Side-chain replacements in a minibinder against RelE

The target is the bacterial addiction module toxin RelE: MLEIKVEKSFQKDIQRDKKSGKYKDEEFDELKSIIQKLQNNEEIDKKYKRHPLKGTMLELESIHIKNDWLLIFAIEGTFLTLIMLGKHTQVYKKYK

The starting binder is: NEEEEDDDEDDDEEDEEFVFDFIIDLLLKKLKNEIKKLSDNPEDRRIEREAIINRYFRILSENADGNPEKVEKLLKKFREKFYRIIEAEQ

Backbone model:
Amino acid sequence: MLEIKVEKSFQKDIQRDKKSGKYKDEEFDELKSIIQKLQNNEEIDKKYKRHPLKGTMLELESIHIKNDWLLIFAIEGTFLTLIMLGKHTQVYKKYK
Amino acid sequence: NEEEEDDDEDDDEEDEEFVFDFIIDLLLKKLKNEIKKLSDNPEDRRIEREAIINRYFRILSENADGNPEKVEKLLKKFREKFYRIIEAEQ
């Protein structure tokens, strides 16, 4: 089971999306379930479109919780690092 | 009207508690598996528990970004859940 590291950016993204009211508790439960499967090296359902991100210096991956709600993470050694969460525009742009 | 309470730290703390609970729940799943693997020897089990507690306290402190008040809240929540897991495993 991988050890979780949570970057501050991910914490702020969770807080932002919770405060926005756009996502139901069930959707945050789905996010948690996906993260827990990653911790256990379990397969992720194809509908979540897990794929690597090109052109990064880290081995970052993306998972679509919803069509426009992405989890950005990295698995390095025994660590699962949670990096970012948000819409395509939020994830691929700097937050302001 | 620009004198709104921009020190909305209380509102942010409610959302921060959601984030902390989210993080703790992720850690507890791994923690439960570690507790199930504790030694059958009571003395060794006690030592192993302390090692686990200290490691998770360290992880939680790093996630609180050095804010003493956030660290205290996070550790309090974790401590309560940790001991409930320990009691359930007895």

All structures here are predicted, and every effect comes from a computed assessment of the interface rather than a measurement.

1. The first trial changes binder phenylalanine 18 to tyrosine, valine 19 to isoleucine and lysine 30 to valine. On the target, Phe18 contacts Ile14, Lys18 and Phe28; Val19 contacts Gln11, Ile14 and Gln15; and Lys30 contacts Met1 and Leu2. Predicted binding is far weaker. The model cannot place this binder reliably, and no single replacement can be blamed.

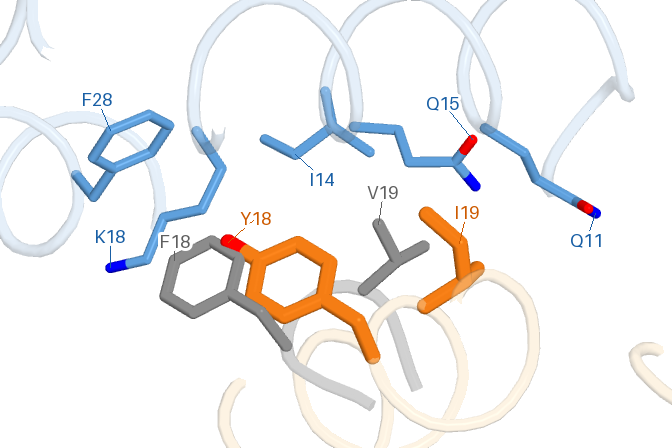
Phenylalanine 18 to tyrosine and valine 19 to isoleucine near target Ile14, Gln15 and Phe28, with old side chains gray, new ones orange and target residues blue. Dashes in these pictures mark polar contacts in a single prediction; the text follows the consensus of the predictions, so the two can differ.

2. Next come glutamate 16 to aspartate, phenylalanine 22 to methionine and lysine 30 to leucine. Glu16 only grazes target Gln15, whereas Phe22 lies against target Phe10, Ile14, Leu31, Lys32 and Ile35. The combination is predicted to diminish binding sharply. No dependable complex emerges; losing the ring from that largely hydrophobic patch is a plausible cause, though not isolated.

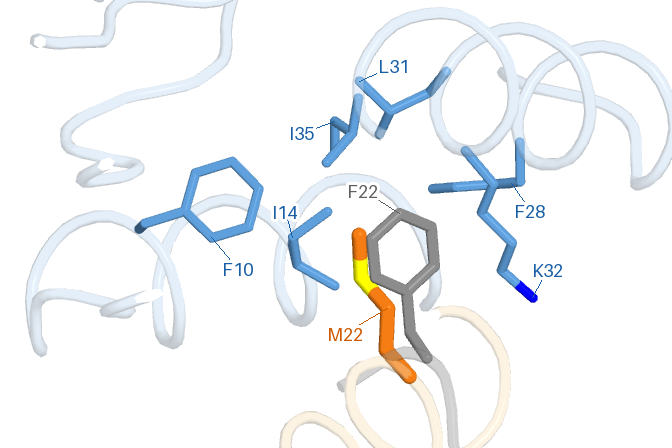
Phenylalanine 22 to methionine among target Phe10, Ile14, Leu31 and Ile35.

3. This trial combines valine 19 to alanine, leucine 26 to tyrosine and asparagine 63 to tyrosine. Val19 rests by target Ile14, Leu26 touches target Ile35 and Gln36, and Asn63, on the second helix, makes a backbone hydrogen bond to target Gln11. The variant is much less likely to bind, by the model. Its placement is uncertain; lost packing at 19 or crowding by either ring could be responsible.

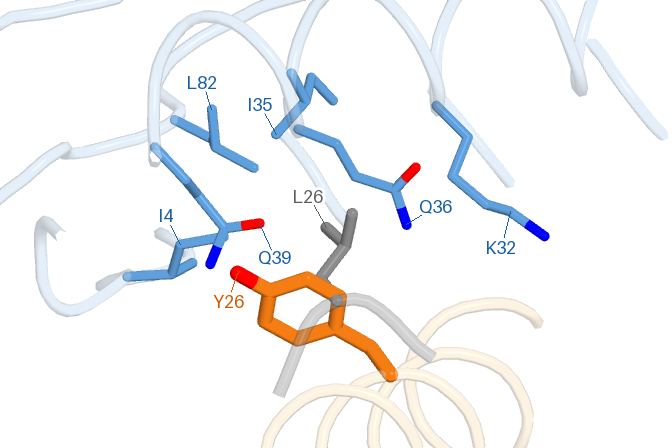
Leucine 26 to tyrosine, overlaid on the earlier pose, near target Ile35, Gln36 and Gln39.

4. Changing lysine 29 to valine alters a first-helix residue that touches only target Gln36. Predicted binding is stronger, and this becomes the baseline. Val29 keeps Gln36 and adds target Met1 and Gln39, suggesting that a compact, nonpolar side chain fits here better than a flexible, charged one.

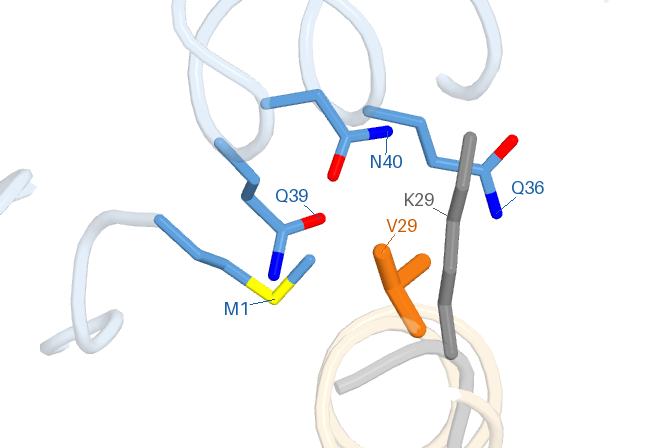
Lysine 29 to valine beside target Met1, Gln36 and Gln39.

5. Three acidic residues change: aspartate 15 to leucine, glutamate 16 to valine and aspartate 65 to tyrosine. Asp15 contacts target Lys19, while Glu16 and the loop residue Asp65 just brush target Gln15 and Lys8, respectively. The set is predicted to boost binding, and all three are carried forward. Leu15 lies against target Gln15, Lys18 and Lys19, Tyr65 meets Lys8, and Val16 stays marginal. Covering the lysines' hydrocarbon stems may help, but the credit cannot be divided.

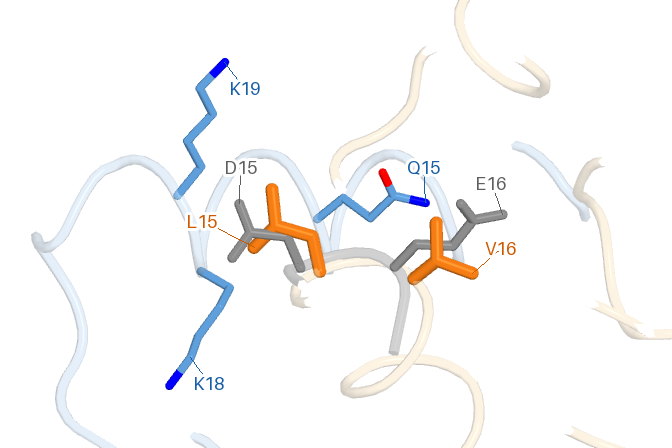
Aspartate 15 to leucine and glutamate 16 to valine near target Gln15, Lys18 and Lys19.

6. Here the replacements are phenylalanine 22 to tyrosine, in the hydrophobic patch, and tyrosine 65 to aspartate, beside target Lys8. The pair is predicted to be damaging. Tyr22 hydrogen bonds to the backbone of target Phe28 and Lys32 but loses Phe10 and Ile35, while Asp65 forms a salt bridge with Lys8. The new polar bonds may not repay the lost packing, although either replacement could be responsible.

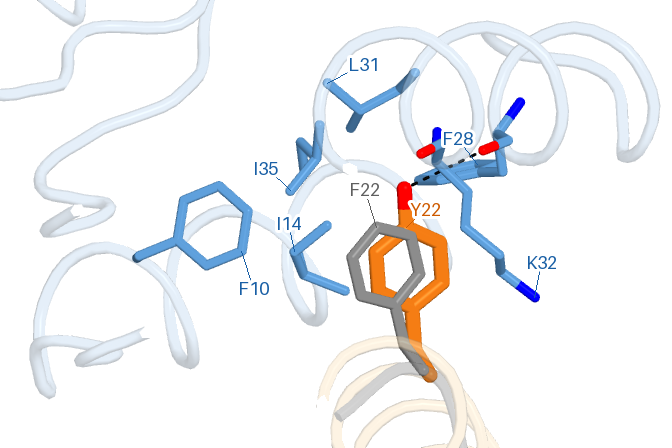
Phenylalanine 22 to tyrosine among target Phe10, Phe28, Lys32 and Ile35.

7. Changing phenylalanine 18 to leucine removes the ring lying against target Ile14, Lys18 and Phe28. Predicted binding is much weaker. Leu18 retains only Lys18, and binder Leu15 and Val29 also lose contacts. Reduced packing may contribute, though it need not be the whole explanation.

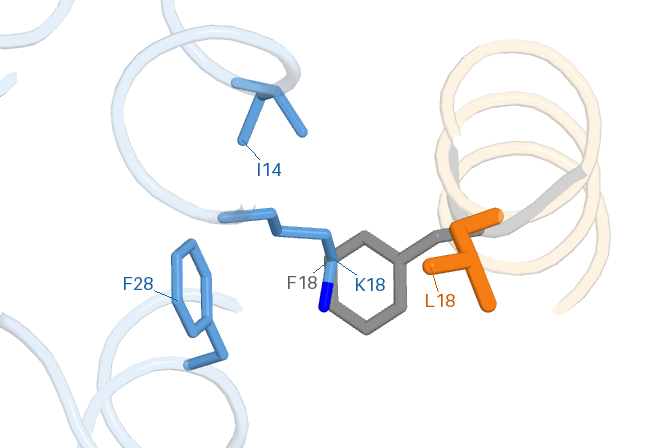
Phenylalanine 18 to leucine beside target Ile14, Lys18 and Phe28.

8. This trial makes isoleucine 23 to methionine, leucine 26 to serine and asparagine 63 to serine. Ile23 touches target Val6 and Gln11, Leu26 rests on target Ile35, and Asn63 hydrogen bonds with Val6 and Gln11. Together they are predicted to be severely damaging. The model finds no convincing arrangement, perhaps because two small serines leave gaps, but the effects are inseparable.

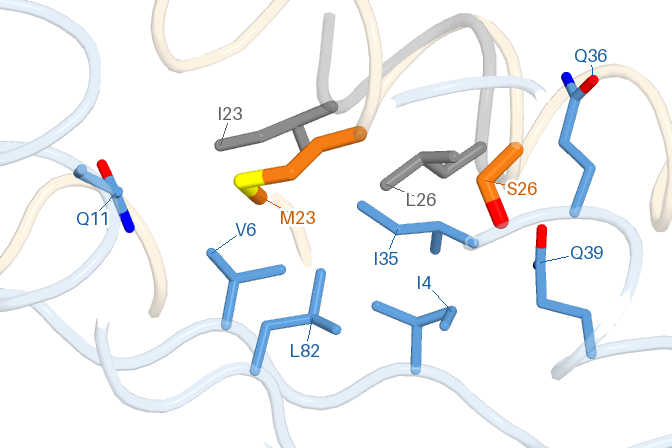
Leucine 26 to serine and isoleucine 23 to methionine, overlaid on the earlier pose, near target Val6, Gln11 and Ile35.

9. With phenylalanine 18 to glutamate, an acid takes the ring's place by target Ile14, Lys18 and Phe28. This is predicted to be tolerated, with no real gain, so the baseline stays. Like leucine, Glu18 touches only Lys18, but the binder shifts: Val16 engages target Gln15 and Phe22 reaches target Lys18, while other contacts disappear. That rearrangement may compensate, though the contacts do not clearly explain why glutamate fares better than leucine.

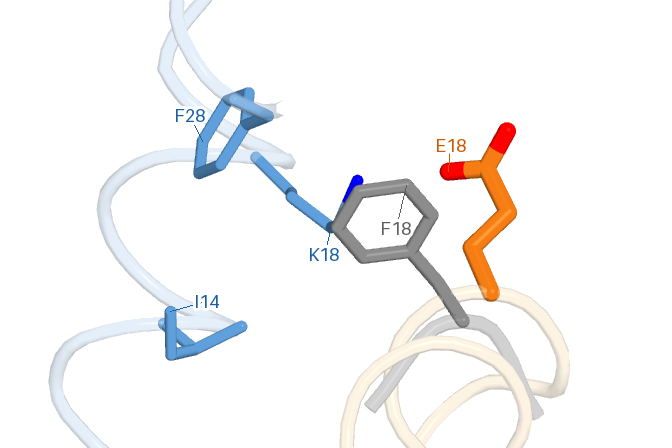
Phenylalanine 18 to glutamate beside target Ile14, Lys18 and Phe28.

10. Now phenylalanine 18 to leucine is paired with alanine 64 to arginine, at a second-helix position with no consistent target contact. By the model, this design is far less likely to bind. Arg64 reaches target Lys5, but Leu18 again keeps only Lys18, and binder Asp25, Leu26 and Tyr65 lose interactions. Leucine alone was already costly, so arginine apparently offers no rescue.

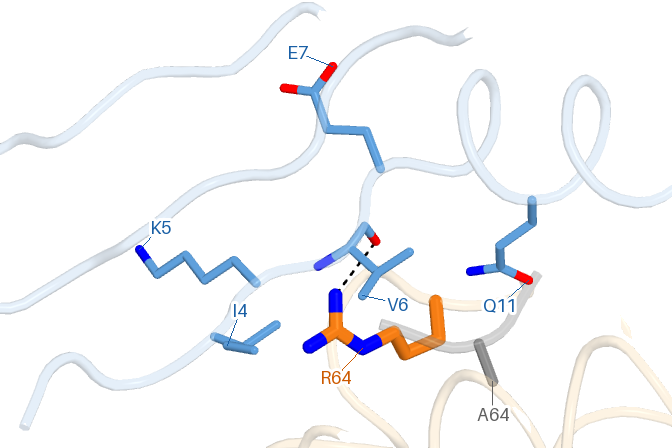
Alanine 64 to arginine, with the old binder overlaid on the new pose, near target Lys5, Val6 and Glu7.

11. Changing asparagine 63 to glutamine lengthens a residue that hydrogen bonds to the backbone of target Val6 and, through a backbone bond, to target Gln11. This is predicted to be advantageous and joins the baseline. Gln63 keeps both bonds and adds another to Gln11, while binder Tyr65 gains bonds to the backbone of target Val6 and Lys8. The extra methylene may let this region settle more closely.

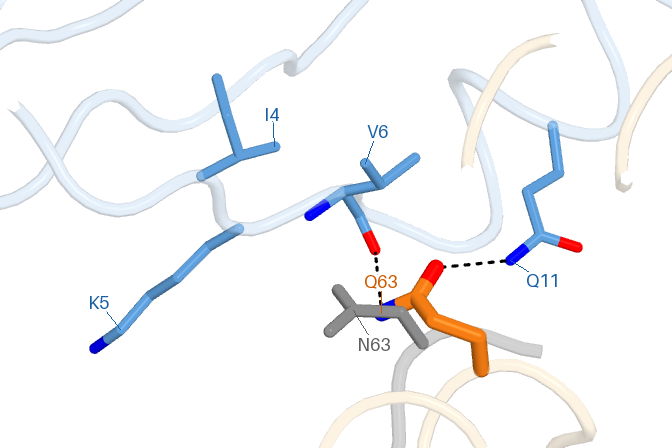
Asparagine 63 to glutamine beside target Val6 and Gln11.

12. Next are phenylalanine 18 to methionine and lysine 30 to methionine. Phe18 has its usual three partners, and Lys30 now touches target Met1 and forms a salt bridge with target Glu3. Predicted binding is weaker. Met18 holds only target Lys18, while Met30 trades the salt bridge for packing against Glu3 and target Ile4, keeping Met1. Either replacement might account for the decline.

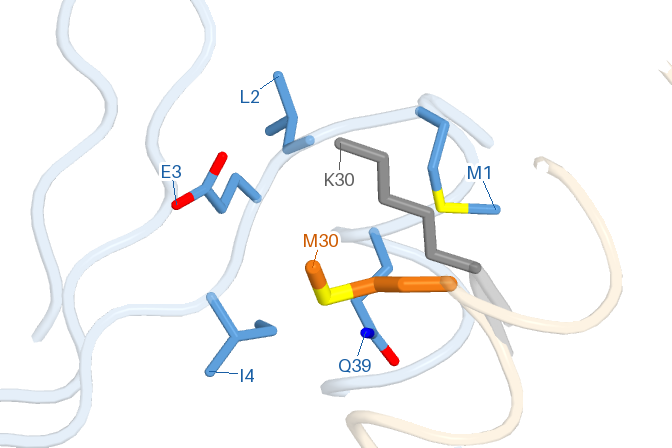
Lysine 30 to methionine near target Met1, Glu3 and Ile4.

13. Changing phenylalanine 22 to arginine alters the residue nestled among target Phe10, Ile14, Leu31, Lys32 and Ile35. This alone is predicted to diminish binding greatly. No reliable complex results, probably because a positive charge suits neither the hydrophobic patch nor neighboring Lys32.

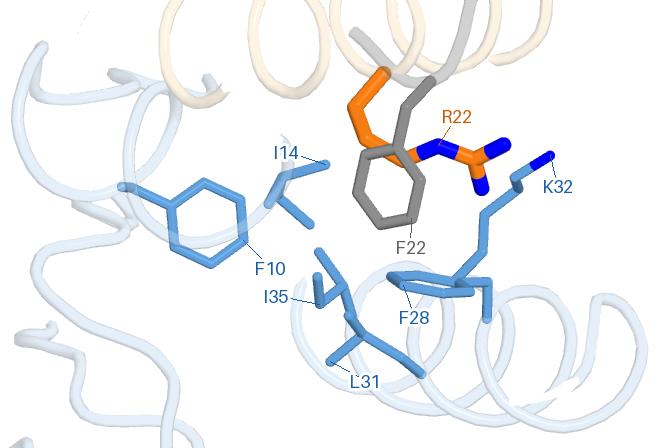
Phenylalanine 22 to arginine, overlaid on the earlier pose, among target Phe10, Leu31, Lys32 and Ile35.

14. With glutamine 63 to methionine, the amide that bonds to target Val6 and Gln11 gives way to a nonpolar chain of similar length. Predicted binding is essentially unchanged, and glutamine stays. Met63 lies against Val6 and keeps the backbone bond to Gln11, so reach may matter more here than side-chain hydrogen bonding.

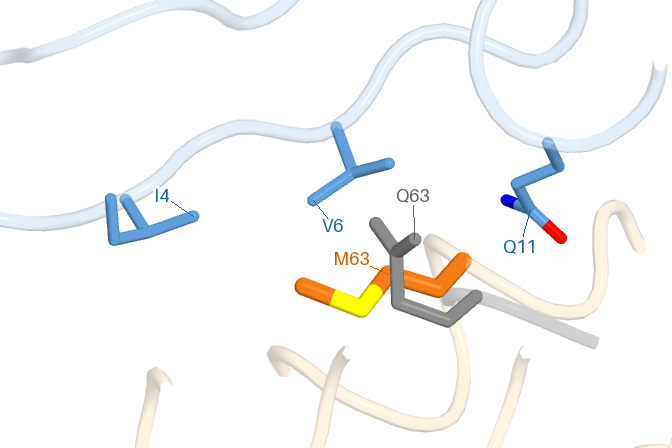
Glutamine 63 to methionine beside target Val6 and Gln11.

15. On its own, phenylalanine 18 to tyrosine adds a hydroxyl to the ring by target Ile14, Lys18 and Phe28. The design is about as likely to bind, by the model, and the baseline stands. Tyr18 preserves all three contacts, which suggests that the first trial's loss involved its other replacements, although the background has since changed.

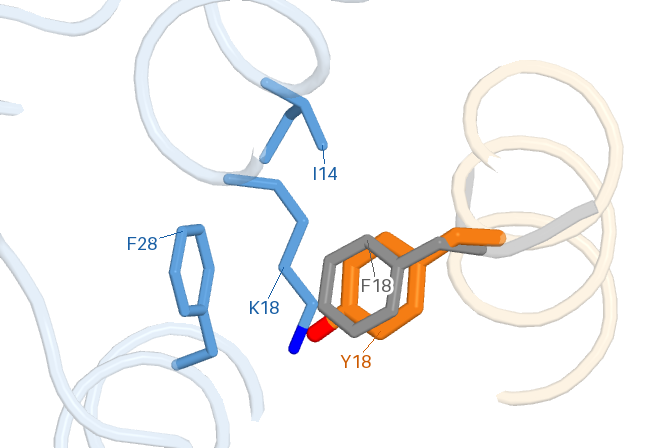
Phenylalanine 18 to tyrosine beside target Ile14, Lys18 and Phe28.

16. This trial pairs lysine 30 to threonine with tyrosine 65 to lysine. Lys30 engages target Met1 and Glu3, while Tyr65 touches target Lys8 and Gln11 and bonds to the backbone of Val6 and Lys8. The pair is predicted to boost binding, and both are kept. Thr30 retains only Met1, Lys65 has no consistent partner, and binder Phe22 loses target Ile14. The contacts do not explain the gain, and neither replacement is tested alone.

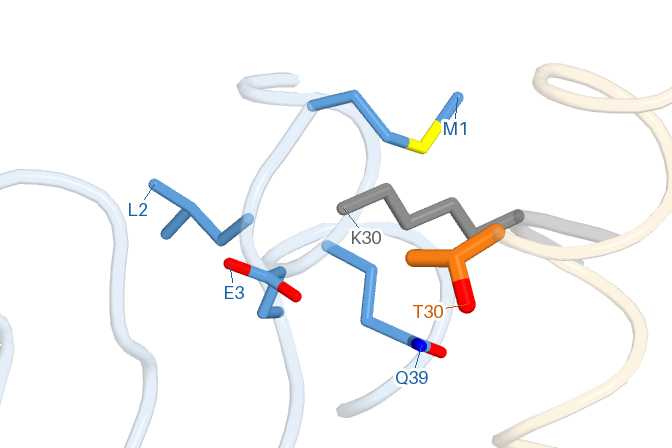
Lysine 30 to threonine near target Met1 and Glu3.

That last design is the best overall, with a confidently modelled interface and far stronger predicted binding than the start. It carries Leu15, Val16, Val29, Thr30, Gln63 and Lys65: NEEEEDDDEDDDEELVEFVFDFIIDLLLVTLKNEIKKLSDNPEDRRIEREAIINRYFRILSEQAKGNPEKVEKLLKKFREKFYRIIEAEQ

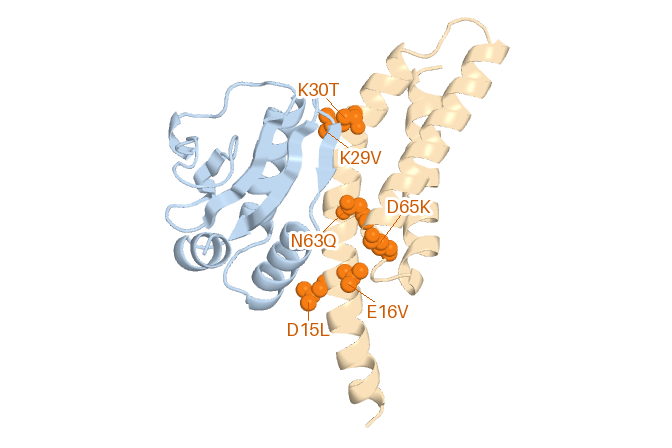
The final complex, with the target pale blue, the binder pale orange and side chains that differ from the start as orange spheres.

The predictions favor a binder helix that presents a mostly nonpolar face to RelE. Phe22 belongs against target Phe10, Leu31, Lys32 and Ile35; arginine there is strongly disfavored, and methionine and tyrosine appear only in losing combinations. At binder position 18, phenylalanine or tyrosine covers target Ile14, Lys18 and Phe28. Leucine is one to avoid there, methionine is suspect, and glutamate is tolerated with a shifted pose. Binder Val19, Ile23 and Leu26 complete the face and are prudent to keep, though they are only ever changed in groups, and Asp25 supplies a salt bridge to target Lys32.

At the edges, the model favors compact valine at binder position 29, by target Met1, Gln36 and Gln39, and the reach of glutamine or methionine at 63, by target Val6 and Gln11. Leu15 and Thr30 are supported only in combination. Salt bridges to target Glu3 and Lys8 appear dispensable, and extra polar contacts seem a poor trade for the central hydrophobic packing.